The target was a bacterial KTSC domain-containing protein.

Target sequence: MIEWTDIGGSERIVAEAYDAEAETIYVRFPNGVEYWYAACPPHVWEAFTAQGQSRGKYIADHLNHKPRGRHGG

Starting minibinder sequence: SKKLRKRLKKARKAFIKAAKNDPEVKVSEEDEAALVKLAEAEDEDIDGDAMMSALYLGTQSEKVGKKWNEFMDVFGKVLKQ

A model of the two together, with the target as the first chain:
Amino acid sequence: MIEWTDIGGSERIVAEAYDAEAETIYVRFPNGVEYWYAACPPHVWEAFTAQGQSRGKYIADHLNHKPRGRHGG
Amino acid sequence: SKKLRKRLKKARKAFIKAAKNDPEVKVSEEDEAALVKLAEAEDEDIDGDAMMSALYLGTQSEKVGKKWNEFMDVFGKVLKQ
Repeated sequence: MIEWTDIGGSERIVAEAYDAEAETIYVRFPNGVEYWYAACPPHVWEAFTAQGQSRGKYIADHLNHKPRGRHGG
Repeated sequence: SKKLRKRLKKARKAFIKAAKNDPEVKVSEEDEAALVKLAEAEDEDIDGDAMMSALYLGTQSEKVGKKWNEFMDVFGKVLKQ
């Protein structure tokens, strides 16, 4: 079970979640589509959600080369 | 590699063209600005916010999403060279 946290401000994604057991970050877009990024140990999640961190920049620099996909189909 | 950079440029152009031409994809003013930044970028030097907006465009159509995935596959190979 994963808990989603709404994202405010200027980020393109509207929500995020972390599954520590699977070491997987989830992001949700305004149209409801969800993507996952695997191989993300807790320190990666902490950096991704850190105050002042641009989530888009972090994904481009650090997550797009990891296993990734569309969640739920 | 010179071939990988050529492939990246081609895949990026294909994605941008697909996103602009697909009736299923809604391109806002913010999204258009992101596509301009994407088109102007050198190789792997792409603004993160523009990249996120482009990914969002790819979620709106299976066809555009396929072009996005092809672009990201080549992008990842360029990052590893």

Nothing was measured in a lab: the structures were predicted, and each effect was judged by a computed interface score.

## Mutant 1: E30G+D73P

E30G+D73P was inferior by the score to its parent, the starting design. Binder Glu30, in helix 2, had formed a salt bridge with target Arg12, and binder Asp73, in helix 4, another with target Arg68. The mutant could not be placed reliably on the target. Both charges were gone, and glycine and proline also tend to destabilize helices, so either substitution could have been responsible.

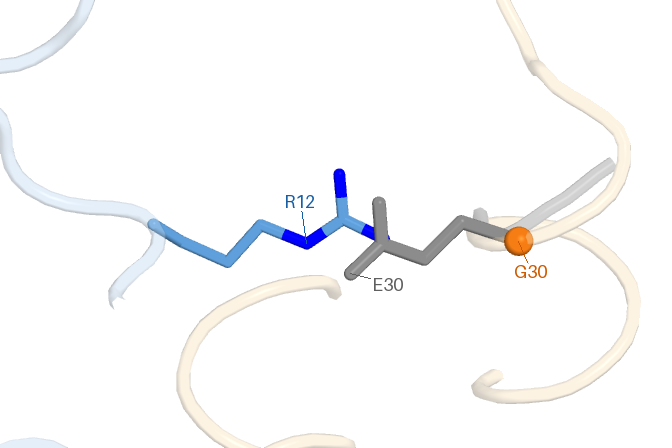
E30G is shown beside target Arg12, with the old side chain in gray, the new one in orange and the target in blue. Dashes in these pictures mark polar contacts in a single prediction; only those that persist from model to model count as bonds in the text.

## Mutant 2: Y56L

The score rated Y56L inferior to the parent. Tyr56, in binder helix 3, had rested against target Arg12, Phe29, Pro30 and Asn31, but with leucine there the binding geometry became uncertain. Leucine is hydrophobic too, which suggests that this surface favored something more specific, probably the reach and flat face of the aromatic ring.

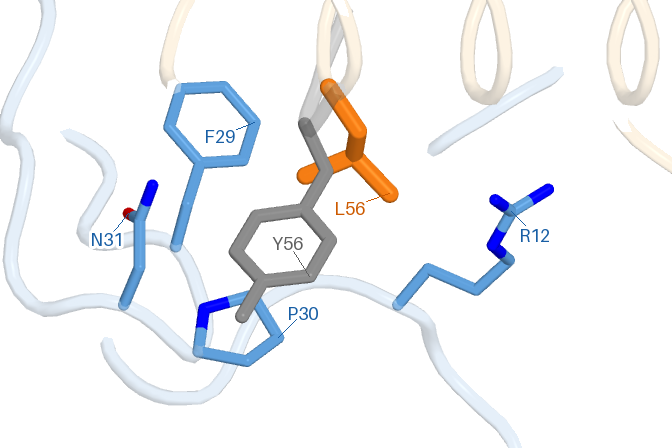
Y56L is shown with target Arg12, Phe29, Pro30 and Asn31.

## Mutant 3: G48N+M52D

G48N+M52D, both in helix 3, scored as inferior. Binder Met52 had nestled among target Arg12, Ile13, Phe29, Gly56 and Ile59, while binder Gly48 only grazed target Gly56 and Lys57. No dependable complex emerged. Burying aspartate in a largely nonpolar site was a likely cost, since a charge gives up its surrounding water reluctantly, although crowding by the new asparagine may have contributed.

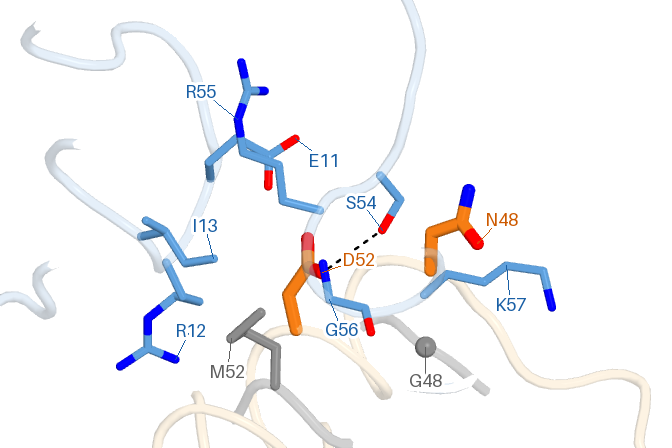
G48N+M52D is shown with target residues including Arg12, Ile13, Gly56 and Lys57.

## Mutant 4: M52I

M52I was about level with the parent by the score and was not kept. Isoleucine held on to target Arg12, Ile13, Phe29 and Gly56, losing only Ile59. The site apparently accepted a shorter, branched side chain that still supplied similar hydrophobic bulk.

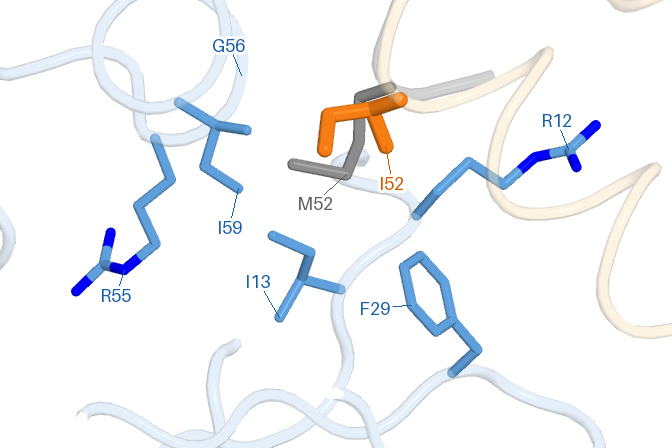
M52I is shown among target Arg12, Ile13, Phe29, Arg55, Gly56 and Ile59.

## Mutant 5: M52S+L55D

By the score, M52S+L55D was far inferior. Binder Leu55, one helical turn beyond Met52, had lain against target Phe29 and Tyr35, so the two side chains together covered a continuous hydrophobic patch. The mutant had no trustworthy placement. A small polar serine and a charged aspartate were presumably poor partners for that patch, though their effects could not be separated.

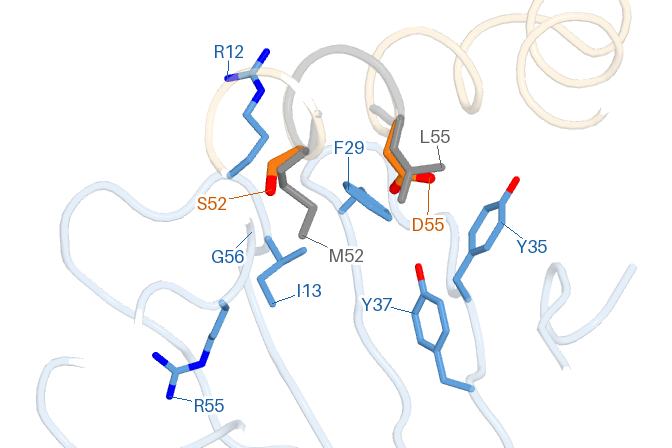
M52S+L55D is overlaid on the parent's pose near target Arg12, Ile13, Phe29 and Tyr35.

## Mutant 6: L55V+N69D

L55V+N69D left the score essentially unchanged, and the parent stayed. Valine still reached target Phe29 and Tyr35. In helix 4, binder Asn69 had only brushed target Tyr35 and Arg68, whereas aspartate made a hydrogen bond to the former and a backbone hydrogen bond with the latter. Both substitutions may have been neutral, or the new bonds may have offset a cost of the smaller valine.

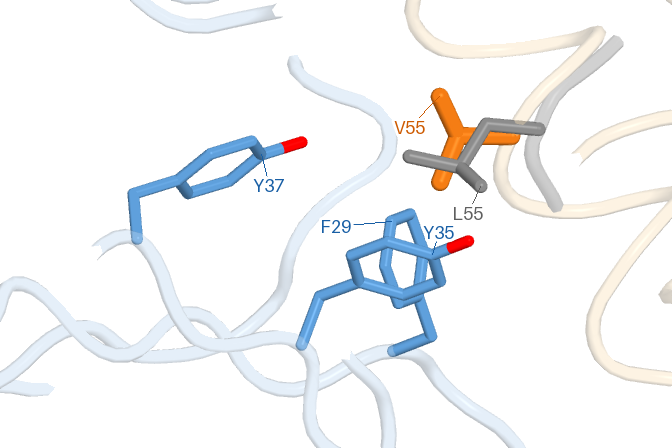
L55V is shown with target Phe29, Tyr35 and Tyr37.

## Mutant 7: E30L+D31R

E30L+D31R came out far inferior by the score. Binder Glu30 and Asp31, neighbors in helix 2, had both formed salt bridges with target Arg12, and without them the prediction settled on no clear arrangement. The pair removed both negative charges and put a positive one near the target's arginine, plausibly turning attraction into repulsion.

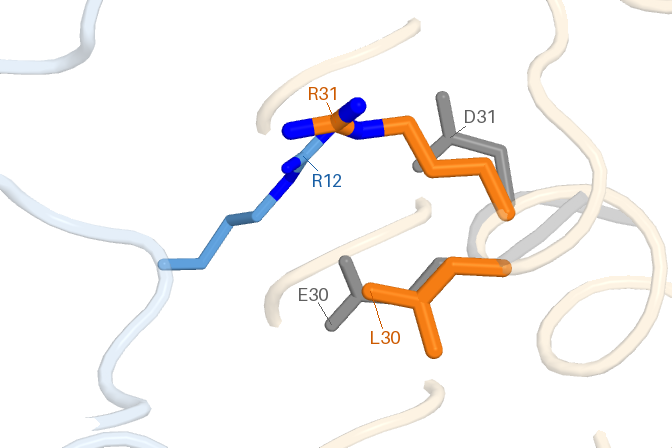
E30L+D31R is overlaid on the parent's pose beside target Arg12.

## Mutant 8: D73Q

With D73Q, the score was inferior to the parent's. Glutamine can form hydrogen bonds but lacks the charge that binder Asp73 had used in its salt bridge with target Arg68. The mutant's contacts were too uncertain to read, but the result suggested that the bridge was useful in this parent.

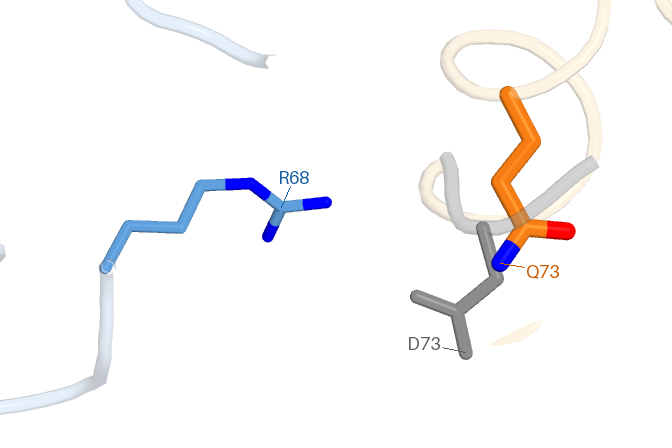
D73Q is shown beside target Arg68.

## Mutant 9: D31Q

D31Q proved inferior by the score. It removed the salt bridge from binder Asp31 to target Arg12 and left the binder's position in doubt. Binder Glu30 was still present, so that neighboring acid apparently could not stand in for Asp31.

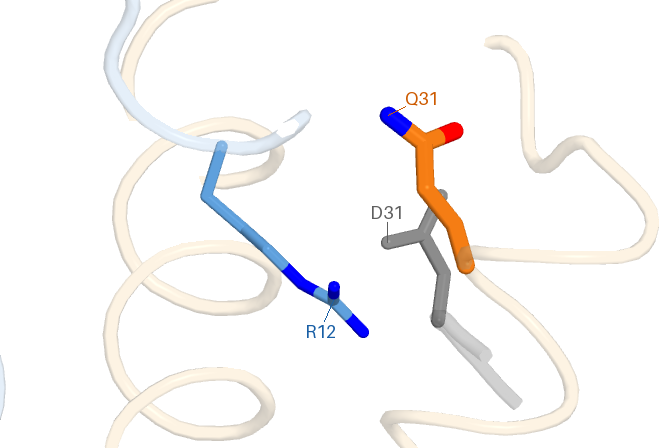
D31Q is shown beside target Arg12.

## Mutant 10: M72T

M72T was superior by the score and became the parent. Binder Met72, in helix 4, had leaned on target Asn64. Threonine kept that contact and added a hydrogen bond to target Arg68, so a small hydroxyl-bearing side chain probably suited this polar area better.

Elsewhere, binder Met52 exchanged its contact with target Ile59 for one with target Arg55. Binder Glu30 lost its salt bridge to target Arg12, suggesting that this bridge was dispensable.

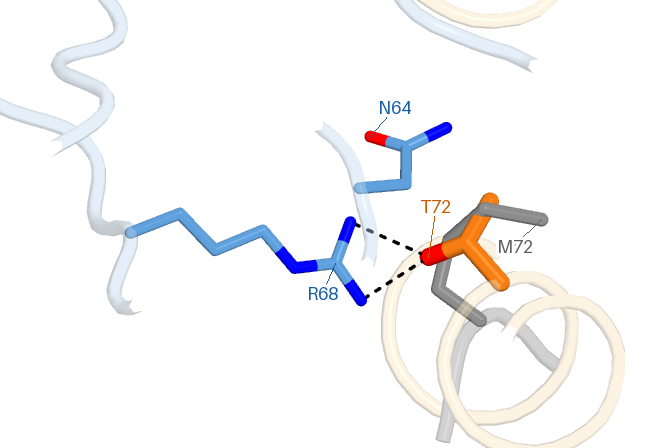
M72T is shown with target Asn64 and Arg68.

## Mutant 11: M52V+L55R

Against the new parent, M52V+L55R scored as far inferior. Binder Met52 had touched target Arg12, Ile13, Phe29, Arg55 and Gly56, and binder Leu55 had covered target Phe29 and Tyr35. No convincing complex was predicted for the mutant. Valine may have underfilled the first site, while arginine brought a long, charged side chain to a spot occupied comfortably by leucine.

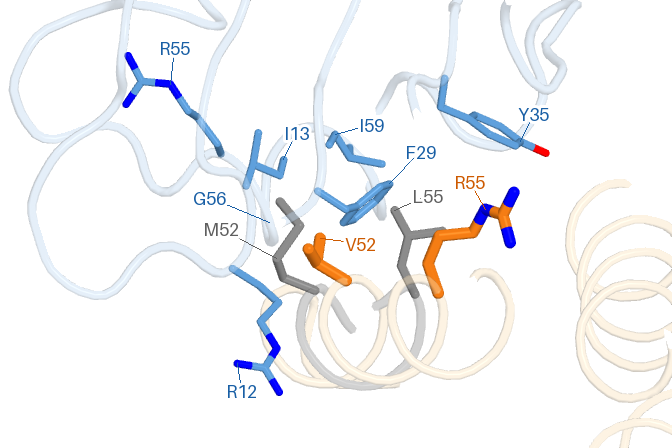
M52V+L55R is shown with target residues including Arg12, Ile13, Phe29 and Tyr35.

## Mutant 12: E40N+N69D

The score judged E40N+N69D superior, and both substitutions were carried forward. Binder position 40, in helix 2, had no consistent target contact before or after. At binder position 69, aspartate turned glancing contacts into a hydrogen bond to target Tyr35 and a backbone hydrogen bond with target Arg68, and added a salt bridge to target Arg70. Backbone hydrogen bonding with Arg70 also moved from binder Gly58 and Thr59 to Gly65.

An acid beside two arginines is an appealing explanation. However, N69D was never tested alone, and alongside L55V it had brought neither this salt bridge nor a gain.

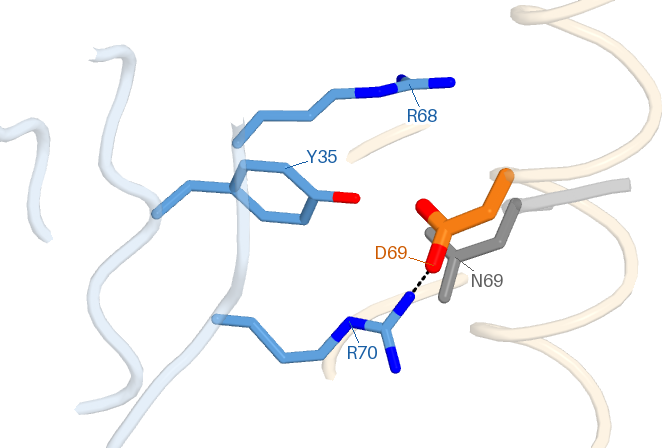
N69D is shown with target Tyr35, Arg68 and Arg70.

## Mutant 13: M51D+E62P

M51D+E62P was far inferior by the score. Binder Met51, in helix 3, had packed against target Ala60, which aspartate scarcely reached. In helix 4, binder Glu62 had lacked a steady partner, and proline only skimmed target Arg70.

Binder Ile46 gained contacts with target Lys57 and Ala60, but binder Met52, Phe75 and Leu79 lost theirs with target Arg55, Ala60 and Asp61, respectively. Lost hydrophobic packing, a helix disturbed by proline, or both could have caused this rearrangement.

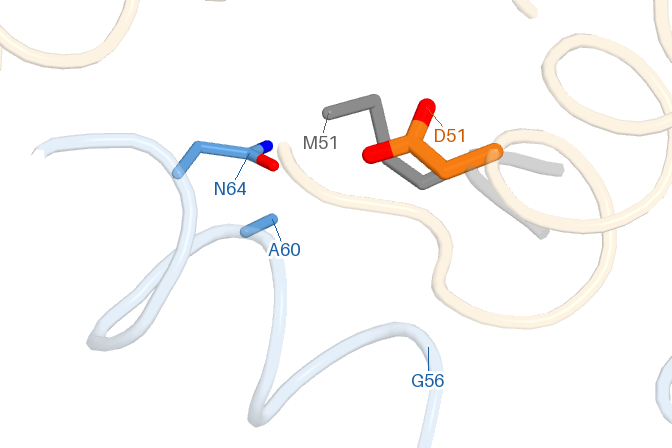
M51D is shown with target Gly56, Ala60 and Asn64.

## Mutant 14: E44F+D73N

E44F+D73N earned a superior score and became the parent. Binder Glu44, in a loop, had grazed target Lys57, and phenylalanine made no lasting contact. Its neighbors engaged that lysine instead, binder Asp45 through a salt bridge and Ile46 through a backbone hydrogen bond, although Asp45 also approached the like-charged target Asp61. Binder Asp69 lost its hydrogen bond to target Tyr35, and binder Phe75 and Leu79 left target Ala60 and Asp61.

Binder Asp73 had by now only a marginal contact with target Arg68, as did asparagine, which may explain why losing the charge was tolerated here but not in D73Q. The gain possibly came from the repositioned loop, but neither substitution could be credited alone.

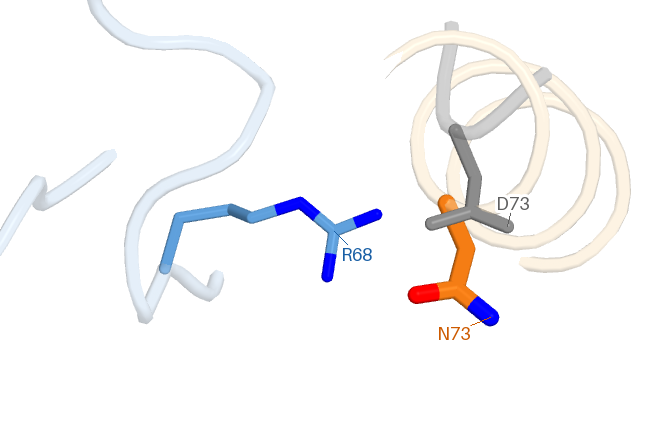
D73N is shown beside target Arg68.

## Mutant 15: K80S

By the score, K80S was inferior. Neither lysine nor serine at this position near the end of helix 4 touched the target consistently. Even so, binder Met51 and Leu55 lost contact with target Ile59, and Leu55 lost a backbone hydrogen bond with target Tyr35. The local contacts did not explain these distant changes.

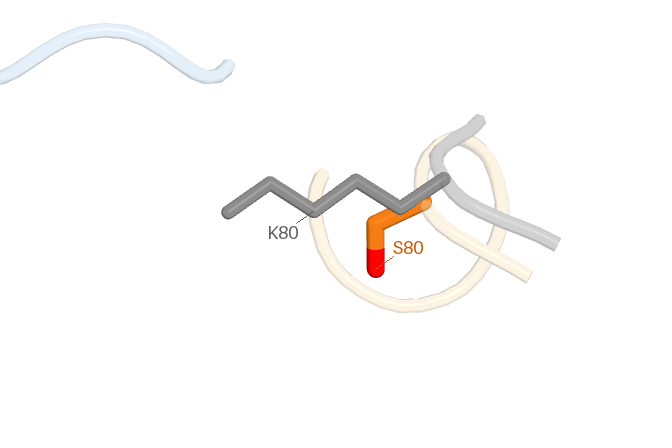
K80S is shown with no target residue near enough to draw.

## Mutant 16: L55I+K67L

L55I+K67L received an inferior score. Like binder Leu55, isoleucine lay against target Phe29, Tyr35 and Ile59, but it lacked the backbone hydrogen bond with Tyr35. Binder position 67, in helix 4, had no stable contact in either form, and binder Asp45 moved away from target Asp61. Branching near the backbone may have altered the fit, but similarly branched valine had been tolerated in an earlier pairing, so K67L could equally have been responsible.

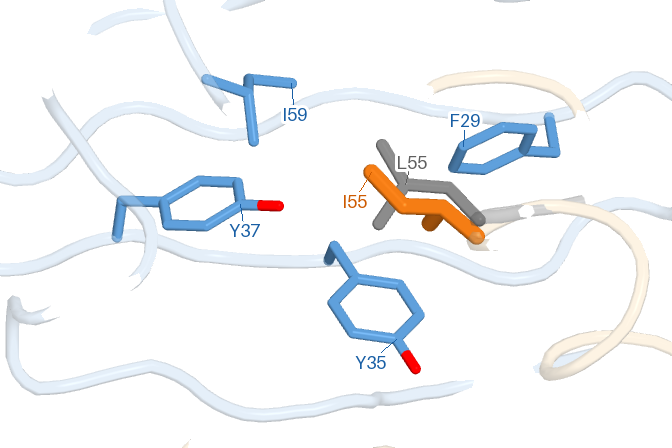
L55I is shown with target Phe29, Tyr35, Tyr37 and Ile59.

## Mutant 17: L55Y+Y56I

The score placed L55Y+Y56I as far inferior to the parent. Binder Leu55 had contacted target Phe29, Tyr35 and Ile59, and binder Tyr56 had covered target Arg12, Phe29 and Pro30. The mutant could not be positioned with any certainty. It still offered one aromatic and one aliphatic side chain, in reversed order, so shape at each position seemed to matter more than overall hydrophobicity.

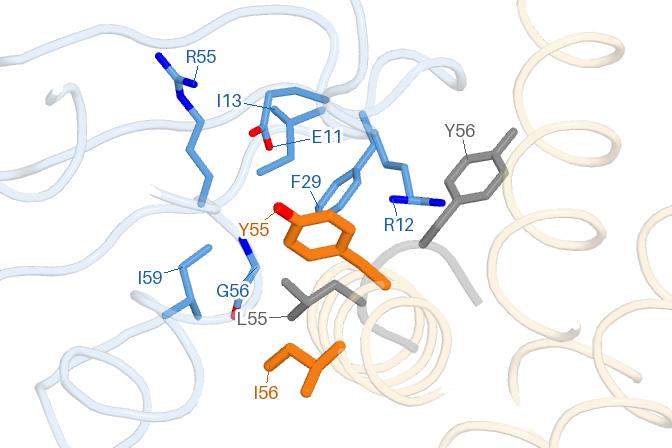
L55Y+Y56I is shown with target residues including Arg12, Ile13, Phe29 and Ile59.

## Mutant 18: D31I

D31I was inferior by the score. The salt bridge from binder Asp31 to target Arg12 gave way to a faint contact, as expected of a side chain with no charge to offer. Binder Ile46 also lost its backbone hydrogen bond with target Lys57, and the separation of binder Asp45 from target Asp61 evidently did not compensate.

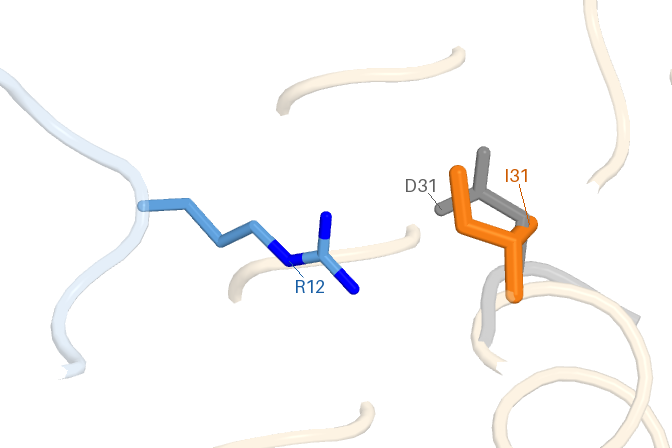
D31I is shown beside target Arg12.

## Mutant 19: D31N

D31N scored as far inferior. Asparagine is nearly the same shape as aspartate, yet it hardly touched target Arg12. The binder's loop contacts changed as in D31I, and binder Met51 left target Gly56. New contacts from binder Asp69, Leu79 and Lys80 to target Tyr35, Asp61 and His65, respectively, did not make up the difference.

Glutamine, isoleucine and asparagine had all fallen short here, pointing to the negative charge as the important feature. Why asparagine cost so much remained unclear.

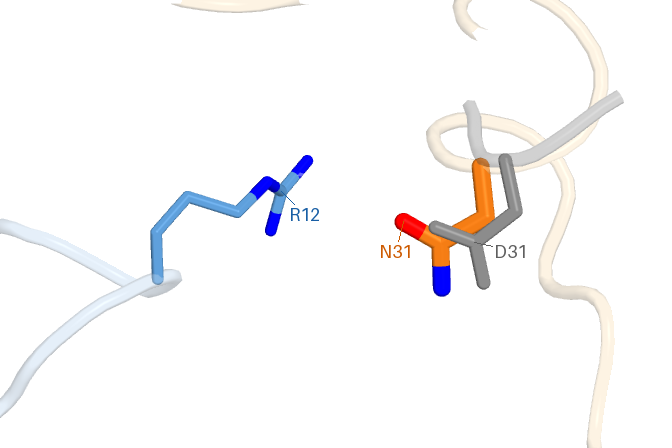
D31N is shown beside target Arg12.

## The final design and the target's preferences

The best design was mutant 14, which carried E40N+E44F+N69D+M72T+D73N and was far superior to the start by the score.

Final sequence: SKKLRKRLKKARKAFIKAAKNDPEVKVSEEDEAALVKLANAEDFDIDGDAMMSALYLGTQSEKVGKKWDEFTNVFGKVLKQ

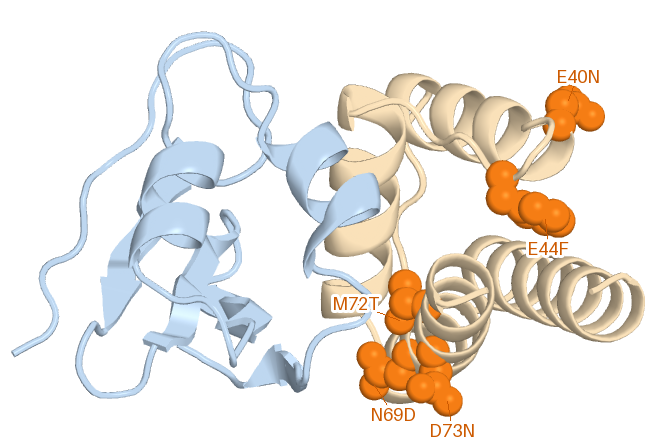
The final complex is shown with the target in pale blue, the binder in pale orange and the side chains that differ from the start as orange spheres.

The predictions favored a hydrophobic face on binder helix 3, covering the target surface around Ile13, Phe29, Tyr35, Ile59 and Ala60. On the binder, that meant methionine at 51, methionine or isoleucine at 52, leucine at 55 (or possibly valine) and tyrosine at 56. Binder Ser53 and Thr59, never varied, added hydrogen bonds to target Arg12 and Asn31 in the confidently modelled final interface.

Around that core, the predictions favored acidic and polar partners for the target's basic residues. The clearest cases were binder Asp31 opposite target Arg12 and binder Thr72 beside target Asn64 and Arg68. Salt bridges from binder Asp69 to target Arg70 and from binder Asp45 to target Lys57 accompanied gains, though neither was tested in isolation.

For predicted binding, the changes to avoid were neutralizing binder position 31, replacing the ring at 56 with an aliphatic side chain, and making the K80S substitution, despite its lack of direct contact. Paired substitutions also argued against charges at binder positions 51, 52 and 55, a positive charge facing target Arg12, and proline in helix 4.